Designing an antibody against copper resistance protein CopC

An arginine in a loop of the bacterial protein CopC sits between the heavy and light chains of an antibody Fv, meeting a glutamate from each. Beside it lies a tyrosine, and several lysines line the nearby loops and strands.

Target sequence: MNTSNLLLKICSVTLLSGLLSIGNVSATDKPAIQFAPGKTSATVTGEIMGMDRDIYPIVAKAGQTMRVVAKNRYKLVLFHIQLPGAEGKYLPKAGEEDDANAWEGKLPVDGKYLIIVGAMRGKDSKYSLQVDIK

Starting antibody: VH: EVQLVQSGAEVKKPGSSVKVSCKASGGSVGNAIVSWVRQAPGQGLEWMGGIISNFGITNYAQKFQGRVTITADESTSTAYMELSSLRSEDTAVYYCAREGLSEDEDSTVSWGQGTLVTVSS VL: NFMLTQPHSVSESPGKTVTISCTRSSGNIGSDYVYWYQQRPGSAPTTVIYRDTNRPSGVPDRFSGSIDSSSNSASLTISGLKTEDEADYYCQSFDDGTTTEVFGGGTKLTVL

Here is the predicted structure of the unmutated complex.
């Protein structure tokens, strides 16, 4: 319900076809999100340039509840969350067209989830990303 | 380059309201961050608030919360700032500034010429 | 809630280099972009640096911006100073804790 047409278009531009902006979109693999001893939360920071993506792996188990919040100046930083081992498959309400900047839900499977961060309209943006698992 | 033209100077009585306009040419006001910044005589720049109207996002400085309303009208390419319950310390030059979301590659913040608001009895 | 602290004034001779600091009181200066504005007396501000280090079209390359995480500060450096550079300079950055923009107090640059 919080999705604008413009936000949807930006997040829907996952160029899987031969029309990928070859050489103009890059993904940066980030270190896996891990929690300090005794913590169930972590915060990482980053910078998105243009249409680039930052990819954060996180290992989790079925039945856990995960919460993800991206913060930036004017909510211009969005994410989607890919299921373990399944390119193109995303958690409900955390898919390419959902324009998520906050998400919470119960995880359906064990494995390595990918939190894929991008900027709306390709606006260069700094962000923080908070992840909680309980 | 985006140009911002503001409404003219105003003289107001304490307790009244003022609404300052900021018309953009060469760029969108709704697909942009539009900020309002004021400067009292001899003082520095003070942020009042900002808006991205196409996304329904408005942020206000705590000092002005409850007295300031920032809006934008994309059909006229104009942003507005309304300040109510005016006091003498609200005498200042009021500026709008605009940072485009997707269209501005080289210059991201344009400034209006400023609007002097004088509050006196 | 953080403040951006600038020196009240700086001065230097034509042809020399000046650096104006902008120190963030808490949190990390690198958490959001820093902007720099020039304001000549009686005029509206103009942008000389956006998003940490970028110059708008028409701003000479003798203006540069930088970020120093170790001192938690941003800097505006103006080399080859000219008398026309005499102005007030302001830094700005975003505070995501209060969802507000923060301006530094301003620095008056005097060119002999």
């Amino acid at each position: 319900m919080n999705t604008s047409n413009l936000l949807l278009k930006i997040c829907s531009v996952t160029l899987l076809s031969g029309l990928l902006s070859i050489g103009n979109v890059s993904a940066t693999d980030k270190p896996a999100i891990q929690f300090a001893p005794g913590k169930t939360s972590a915060t990482v920071t980053g910078e998105i340039m243009g249409m680039d993506r930052d990819i954060y792996p996180i290992v989790a188990k079925a039945g856990q509840t995960m919460r993800v919040v991206a913060k930036n100046r004017y909510k211009l930083v969005l994410f989607h969350i890919q299921l373990p081992g399944a390119e193109g498959k995303y958690l409900p309400k955390a898919g390419e067209e959902d324009d998520a900047n906050a998400w919470e839900g119960k995880l359906p499977v064990d494995g390595k989830y990918l939190i894929i961060v991008g900027a709306m309209r390709g606006k260069d943006s700094k962000y923080s990303l908070q992840v909680d698992i309980k | 380059e985006v140009q911002l033209v503001q409404s003219g100077a105003e003289v107001k009585k304490p307790g009244s309201s003022v609404k300052v306009s900021c018309k953009a040419s060469g760029g969108s006001v709704g697909n942009a961050i539009v900020s309002w910044v004021r400067q009292a005589p001899g003082q520095g720049l003070e942020w009042m608030g900002g808006i991205i109207s196409n996304f329904g996002i408005t942020n206000y400085a705590q000092k002005f919360q409850g007295r300031v309303t920032i809006t934008a009208d994309e059909s006229t390419s104009t942003a507005y700032m309304e300040l109510s319950s005016l006091r003498s310390e609200d005498t200042a030059v009021y500026y709008c500034a605009r940072e485009g979301l997707s269209e501005d590659e080289d210059s991201t913040v344009s400034w209006g010429q400023g609007t002097l608001v004088t509050v006196s009895s | 809630n953080f403040m951006l602290t600038q020196p009240h004034s700086v001065s230097e001779s034509p042809g020399k280099t000046v650096t104006i600091s902008c120190t963030r009181s808490s949190g990390n200066i690198g958490s959001d972009y820093v902007y720099w504005y020039q304001q000549r007396p009686g005029s509206a501000p103009t942008t000389v640096i956006y998003r940490d280090t970028n110059r708008p079209s028409g701003v000479p390359d003798r203006f540069s911006g930088s970020i120093d995480s170790s001192s938690n500060s941003a800097s505006l450096t103006i080399s080859g100073l000219k008398t026309e550079d005499e102005a007030d300079y302001y830094c700005q950055s975003f505070d995501d804790g209060t969802t507000t923009e923060v301006f530094g107090g301003g620095t008056k640059l005097t060119v002999l």

Every structure here is computed, and every verdict on binding is a prediction drawn from a modelled interface, with nothing measured. Antibody residues are labelled heavy or light and numbered sequentially along each chain. Each variant is made from, and compared with, the parent sequence, the best design so far.

Q: A variant has N to H at heavy position 31 and Y to D at light position 33. Heavy N31 hydrogen-bonds to target R121; light Y33 hydrogen-bonds to target E47 and lies against E47, D124, S125 and K126. Does it retain, exceed or fall short of the parent's predicted binding?

A: It falls short. Heavy H31 only grazes target R121. Light D33 forms a salt bridge with target K126 but sits near the like-charged E47. Repulsion and the lost ring plausibly hurt, though neither mutation is tested alone.

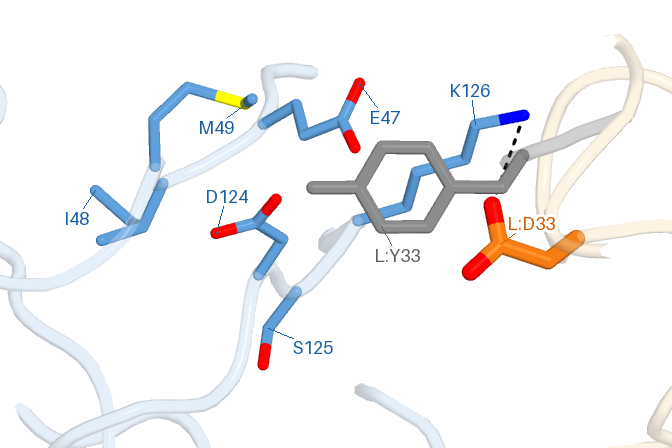
Y to D at light position 33 near target E47 and K126, with the old side chain gray, the new orange and target residues blue. Here and below, any dashes link polar atoms that lie close in one sampled model; the text counts only contacts that most of the models share.

Q: Heavy S107, in CDR-H3, has no stable contact with the target. What is the likely effect of S to D at this position?

A: Likely a gain in predicted binding, and the mutation is carried forward. Heavy D107 only brushes target K123, so the benefit may come from charge attraction, which needs no tight contact.

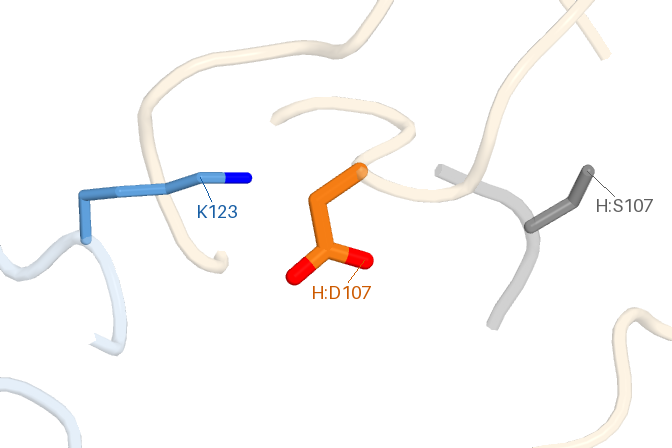
S to D at heavy position 107 near target K123, with the old binder overlaid on the new pose.

Q: Light F94 rests against target R73, and light E101 forms a salt bridge with it. Does a variant with F to R at light position 94 and E to D at light position 101 gain or lose affinity?

A: It loses a great deal of predicted affinity. No reliable pose emerges, so contacts cannot explain the result. A positive charge beside target R73 and a shorter acid reaching for it are both plausible causes.

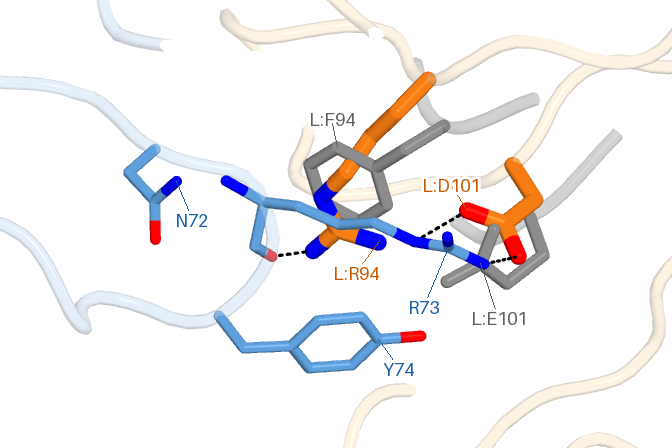
F to R at light position 94 and E to D at light position 101, with target N72, R73 and Y74.

Q: Heavy L101 lightly touches target L76, R121, G122 and K123. Determine whether L to F at this position retains, exceeds or falls short of the parent's binding.

A: It roughly retains the predicted binding, and the parent sequence stays. The ring settles against target R121 and K123, suggesting that either hydrophobic side chain can serve here.

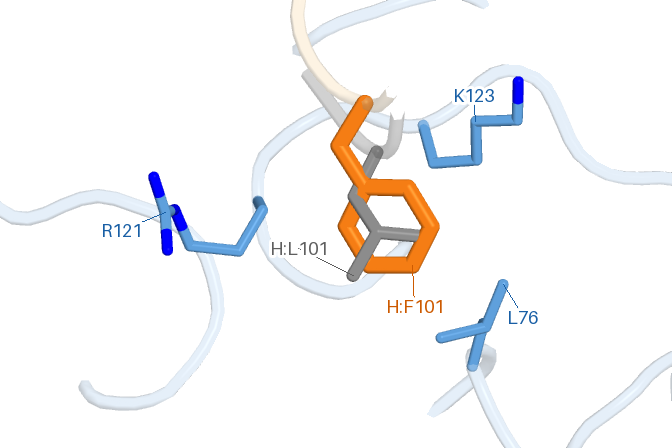
L to F at heavy position 101, with target L76, R121 and K123.

Q: What is the likely effect of N to D at heavy position 31, F to L at heavy position 55 and G to S at light position 97? In this parent, heavy N31 grazes target R121, heavy F55 lies against target L76 and M120, and light G97 makes no lasting contact.

A: A gain in binding is predicted, and all three mutations are kept. Heavy D31 forms a salt bridge with target R121, heavy L55 only skims target Y74 and L76, and light S97 stays uninvolved. Light Y35 loses its packing against target R73. The new charge pair is a plausible cause, but no variant isolates it.

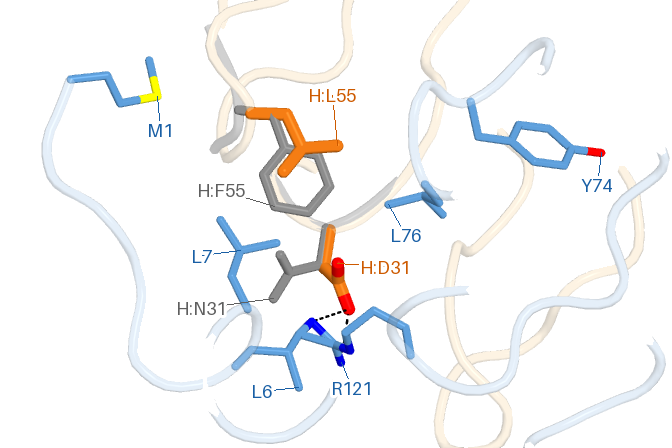
F to L at heavy position 55 and N to D at heavy position 31, overlaid near target Y74, L76 and R121.

Q: A variant has I to F at heavy position 33, I to W at heavy position 52 and D to L at heavy position 104. Both isoleucines press against target Y74, while heavy D104 has no regular target partner. Does affinity rise or fall?

A: Predicted affinity falls sharply, and the antibody adopts a different pose. Heavy F33 meets target R73, heavy W52 meets target K71, N72 and Y127, and heavy L104 meets target A102. The larger rings may crowd the space that held target Y74, although the lost acid could also matter.

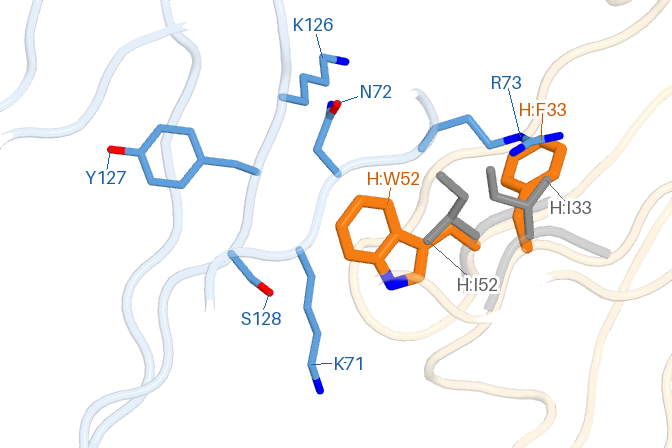
I to W at heavy position 52 and I to F at heavy position 33, overlaid near target K71, N72, R73 and Y127.

Q: Heavy S102 sits against target R121, and light T99 has no consistent contact. With S to N at heavy position 102 and T to D at light position 99, does binding match, exceed or fall short of the parent's?

A: It is predicted to exceed it, and both mutations join the parent sequence. Light D99 forms a salt bridge with target K75. Heavy N102 only grazes target R121, but heavy L101 now packs there, and heavy N59 meets target Y74. Pairing another lysine probably helps, though the two mutations cannot be separated.

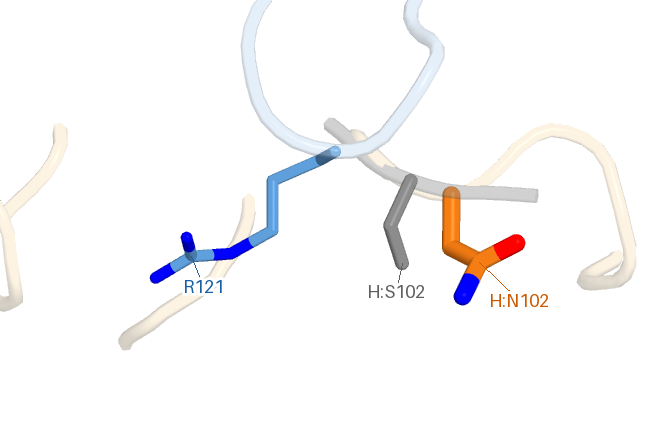
S to N at heavy position 102, with target R121.

Q: Light Y33 still hydrogen-bonds to target E47 and covers E47, D124, S125 and K126. What is the likely effect of Y to E at this position?

A: Likely a loss in modelled binding. Light E33 touches target K126 and hydrogen-bonds to its backbone, but gives up the other contacts. This patch mixes acids with a base, so a broad, neutral ring seems to suit it better than a negative charge.

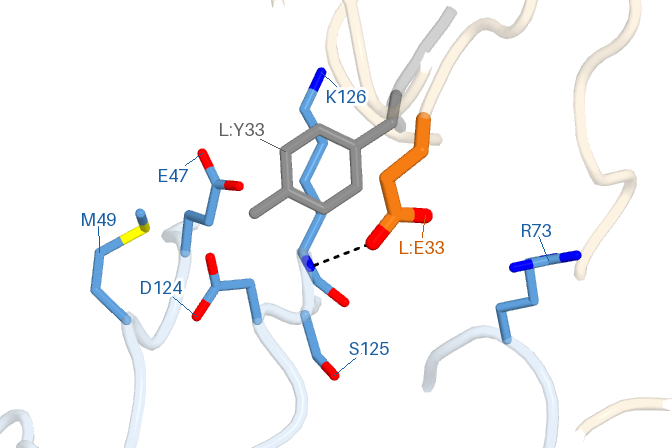
Y to E at light position 33, with target E47, D124, S125 and K126.

Q: Heavy L101 now rests on target L76 and R121, and heavy D107 has a salt bridge with target K123. Explain whether L to G at heavy position 101 with D to S at heavy position 107 gains or loses affinity.

A: It loses predicted affinity. Heavy G101 scarcely reaches target K123, heavy S107 loses the bridge, and heavy E99 stops packing against that lysine. New hydrogen bonds from heavy N102 to target D124 and the G122 backbone apparently cannot compensate. The loss fits the earlier benefit of heavy D107, and removing the leucine may add to it.

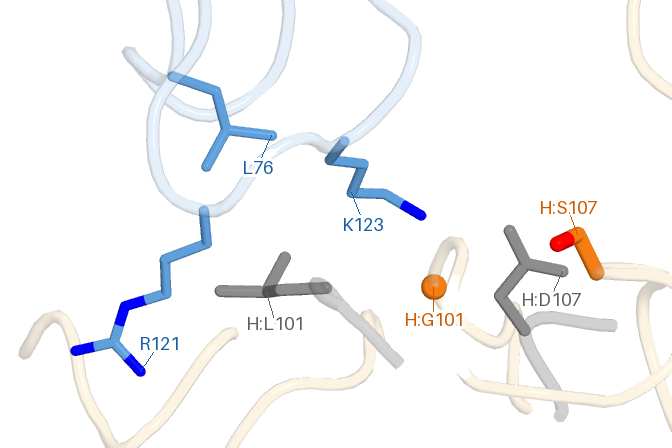
L to G at heavy position 101 and D to S at heavy position 107, with target L76, R121 and K123.

Q: A variant has G to V at heavy position 100, G to N at light position 30 and D to K at light position 32. The glycine backbones hydrogen-bond to target K123 and K126 respectively, and light D32 brushes target R73 and K126. Does it retain, exceed or fall short of the parent's binding?

A: It is predicted to fall far short, in a different pose. Heavy V100 has no stable contact, light N30 hydrogen-bonds to target K123, and light K32 to the backbone of target D124. The glycines may allow a close approach that side chains obstruct, and the added lysine may be unwelcome on this basic surface.

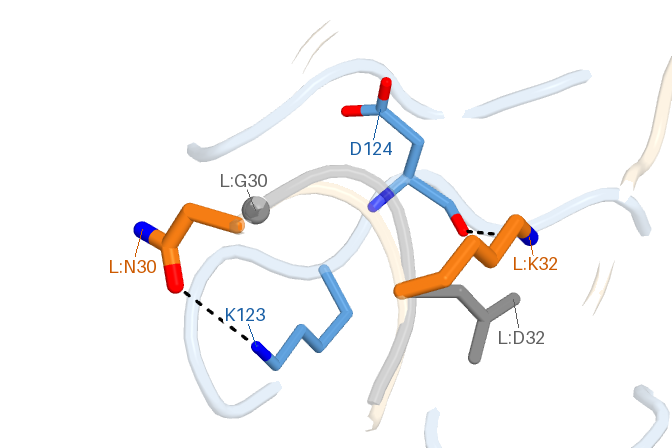
D to K at light position 32 and G to N at light position 30, overlaid near target K123 and D124.

Q: What is the likely effect of G to M at heavy position 50, E to R at heavy position 99 and D to Y at heavy position 107? Heavy G50 grazes target Y74, heavy E99 forms salt bridges with target R73 and K123, and heavy D107 pairs with that same lysine.

A: A large loss in binding is predicted, and the pose shifts. Heavy M50 lies against target Y74, and heavy Y107 meets target M49 and hydrogen-bonds to D124, but heavy R99 finds no lasting partner. Heavy D31 trades target R121 for K123. Reversing one charge and removing another probably undoes the pairing with target R73 and K123, though each mutation's share is unknown.

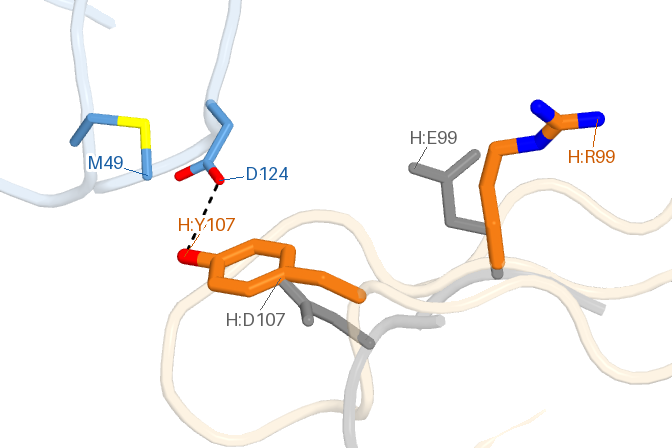
D to Y at heavy position 107 and E to R at heavy position 99, overlaid near target M49 and D124.

Q: Light D52 forms a salt bridge with target K126, and light F94 leans on target R73. Does D to Q at light position 52 with F to W at light position 94 gain or lose affinity?

A: Neither; predicted affinity is about the same, and the parent sequence stays. Light W94 covers target R73 and Y74, while light Q52 loses contact and light D99 loses its bridge to target K75. Broader packing may offset the lost charge pairs.

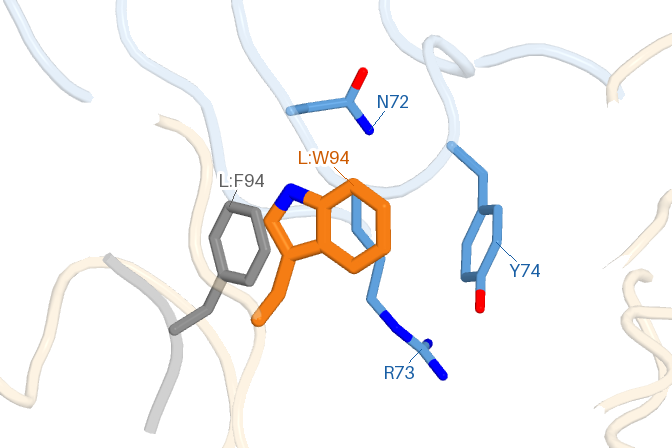
F to W at light position 94, with target N72, R73 and Y74.

Q: Heavy L101 lies against target L76 and R121. Determine whether L to E at this position retains, exceeds or falls short of the parent's binding.

A: Its predicted binding falls short. Heavy E101 only skims target R121 and K123, and heavy D107 loses its bridge to that lysine. Since phenylalanine is tolerated, this position seems to need hydrophobic bulk despite the positive charges nearby.

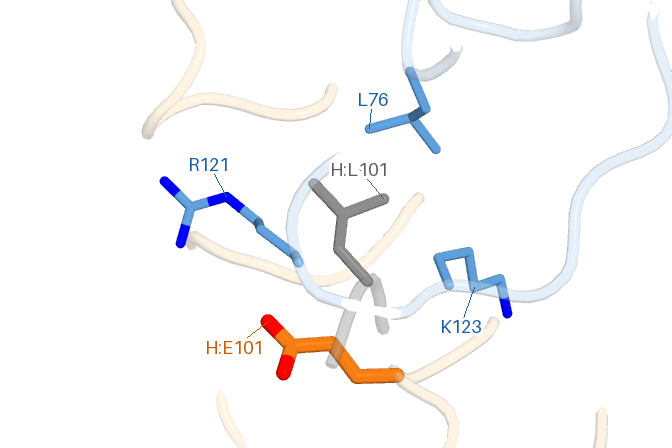
L to E at heavy position 101, with target L76, R121 and K123.

Q: What is the likely effect of Y to Q at light position 33, R to Q at light position 51 and Q to R at light position 92? Light Y33 spans target E47 and D124 through K126, light R51 pairs with target D124 near the like-charged K123, and light Q92 brushes target R73.

A: Likely a loss in computed binding. Light Q33 hydrogen-bonds to target E47 and the D124 backbone but packs only against K126. Light Q51 loses the salt bridge, and light R92 puts a positive charge beside target R73. Any of these changes could contribute.

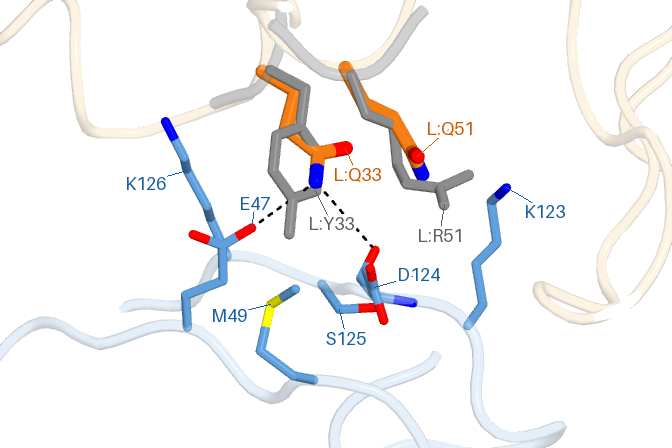
Y to Q at light position 33 and R to Q at light position 51, with target E47, K123, D124 and K126.

Q: The ring of light F94 rests against target R73. Explain whether F to D at this position gains or loses affinity.

A: It loses predicted affinity, even though light D94 still touches target R73 and adds a salt bridge. That arginine already pairs with heavy E99 and light E101, so another acid may not repay the cost of shedding its water and replacing the ring. Heavy D107 also ends up near the like-charged target D124.

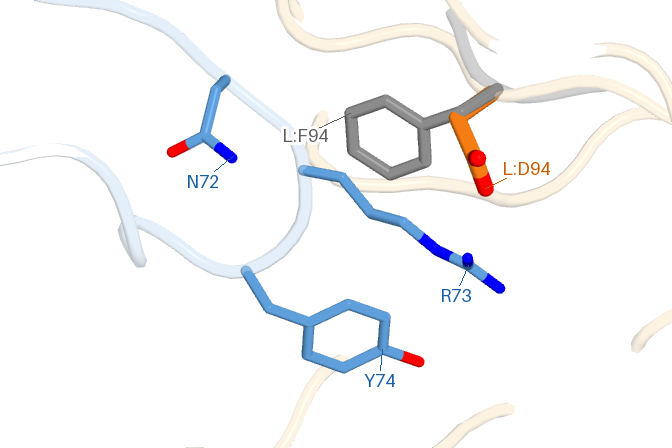
F to D at light position 94, with target N72, R73 and Y74.

The best design carries heavy D31, L55, N102 and D107 with light S97 and D99. It is predicted to bind far better than the starting antibody, and its interface is modelled with confidence.

Final sequence: VH: EVQLVQSGAEVKKPGSSVKVSCKASGGSVGDAIVSWVRQAPGQGLEWMGGIISNLGITNYAQKFQGRVTITADESTSTAYMELSSLRSEDTAVYYCAREGLNEDEDDTVSWGQGTLVTVSS VL: NFMLTQPHSVSESPGKTVTISCTRSSGNIGSDYVYWYQQRPGSAPTTVIYRDTNRPSGVPDRFSGSIDSSSNSASLTISGLKTEDEADYYCQSFDDSTDTEVFGGGTKLTVL

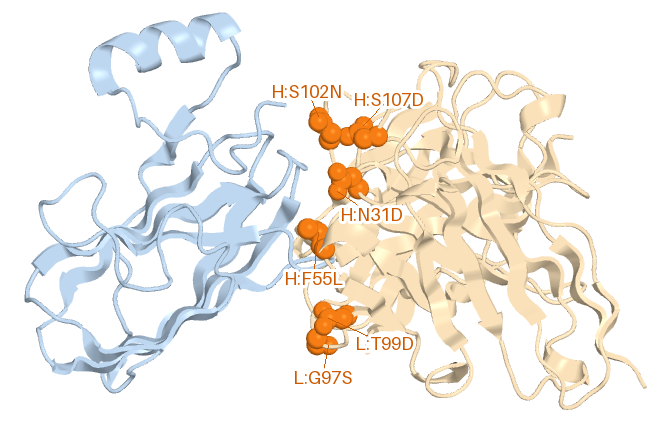
The whole final complex, with the target pale blue, the antibody pale orange and side chains that differ from the start as orange spheres.

The predictions favor acids placed to meet this target's basic residues: heavy E99 and light E101 at target R73, heavy E99 and D107 at target K123, heavy D31 at target R121, light D99 at target K75, and light D52 at target K126. Every improved variant adds an acid, though only heavy D107 is tested alone. Light R51 supplies the opposite charge for target D124.

They also favor uncharged packing among those charge pairs: tyrosine at light position 33, an aromatic ring at light position 94, and leucine or phenylalanine at heavy position 101. An acid at any of these three lowers predicted binding, even with a lysine or arginine within reach.

On the less direct evidence of combined mutations, the predictions favor keeping heavy I33 and I52 against target Y74, and heavy G100 and light G30 for their backbone hydrogen bonds. They disfavor extra bulk at those positions and new positive charges near target R73.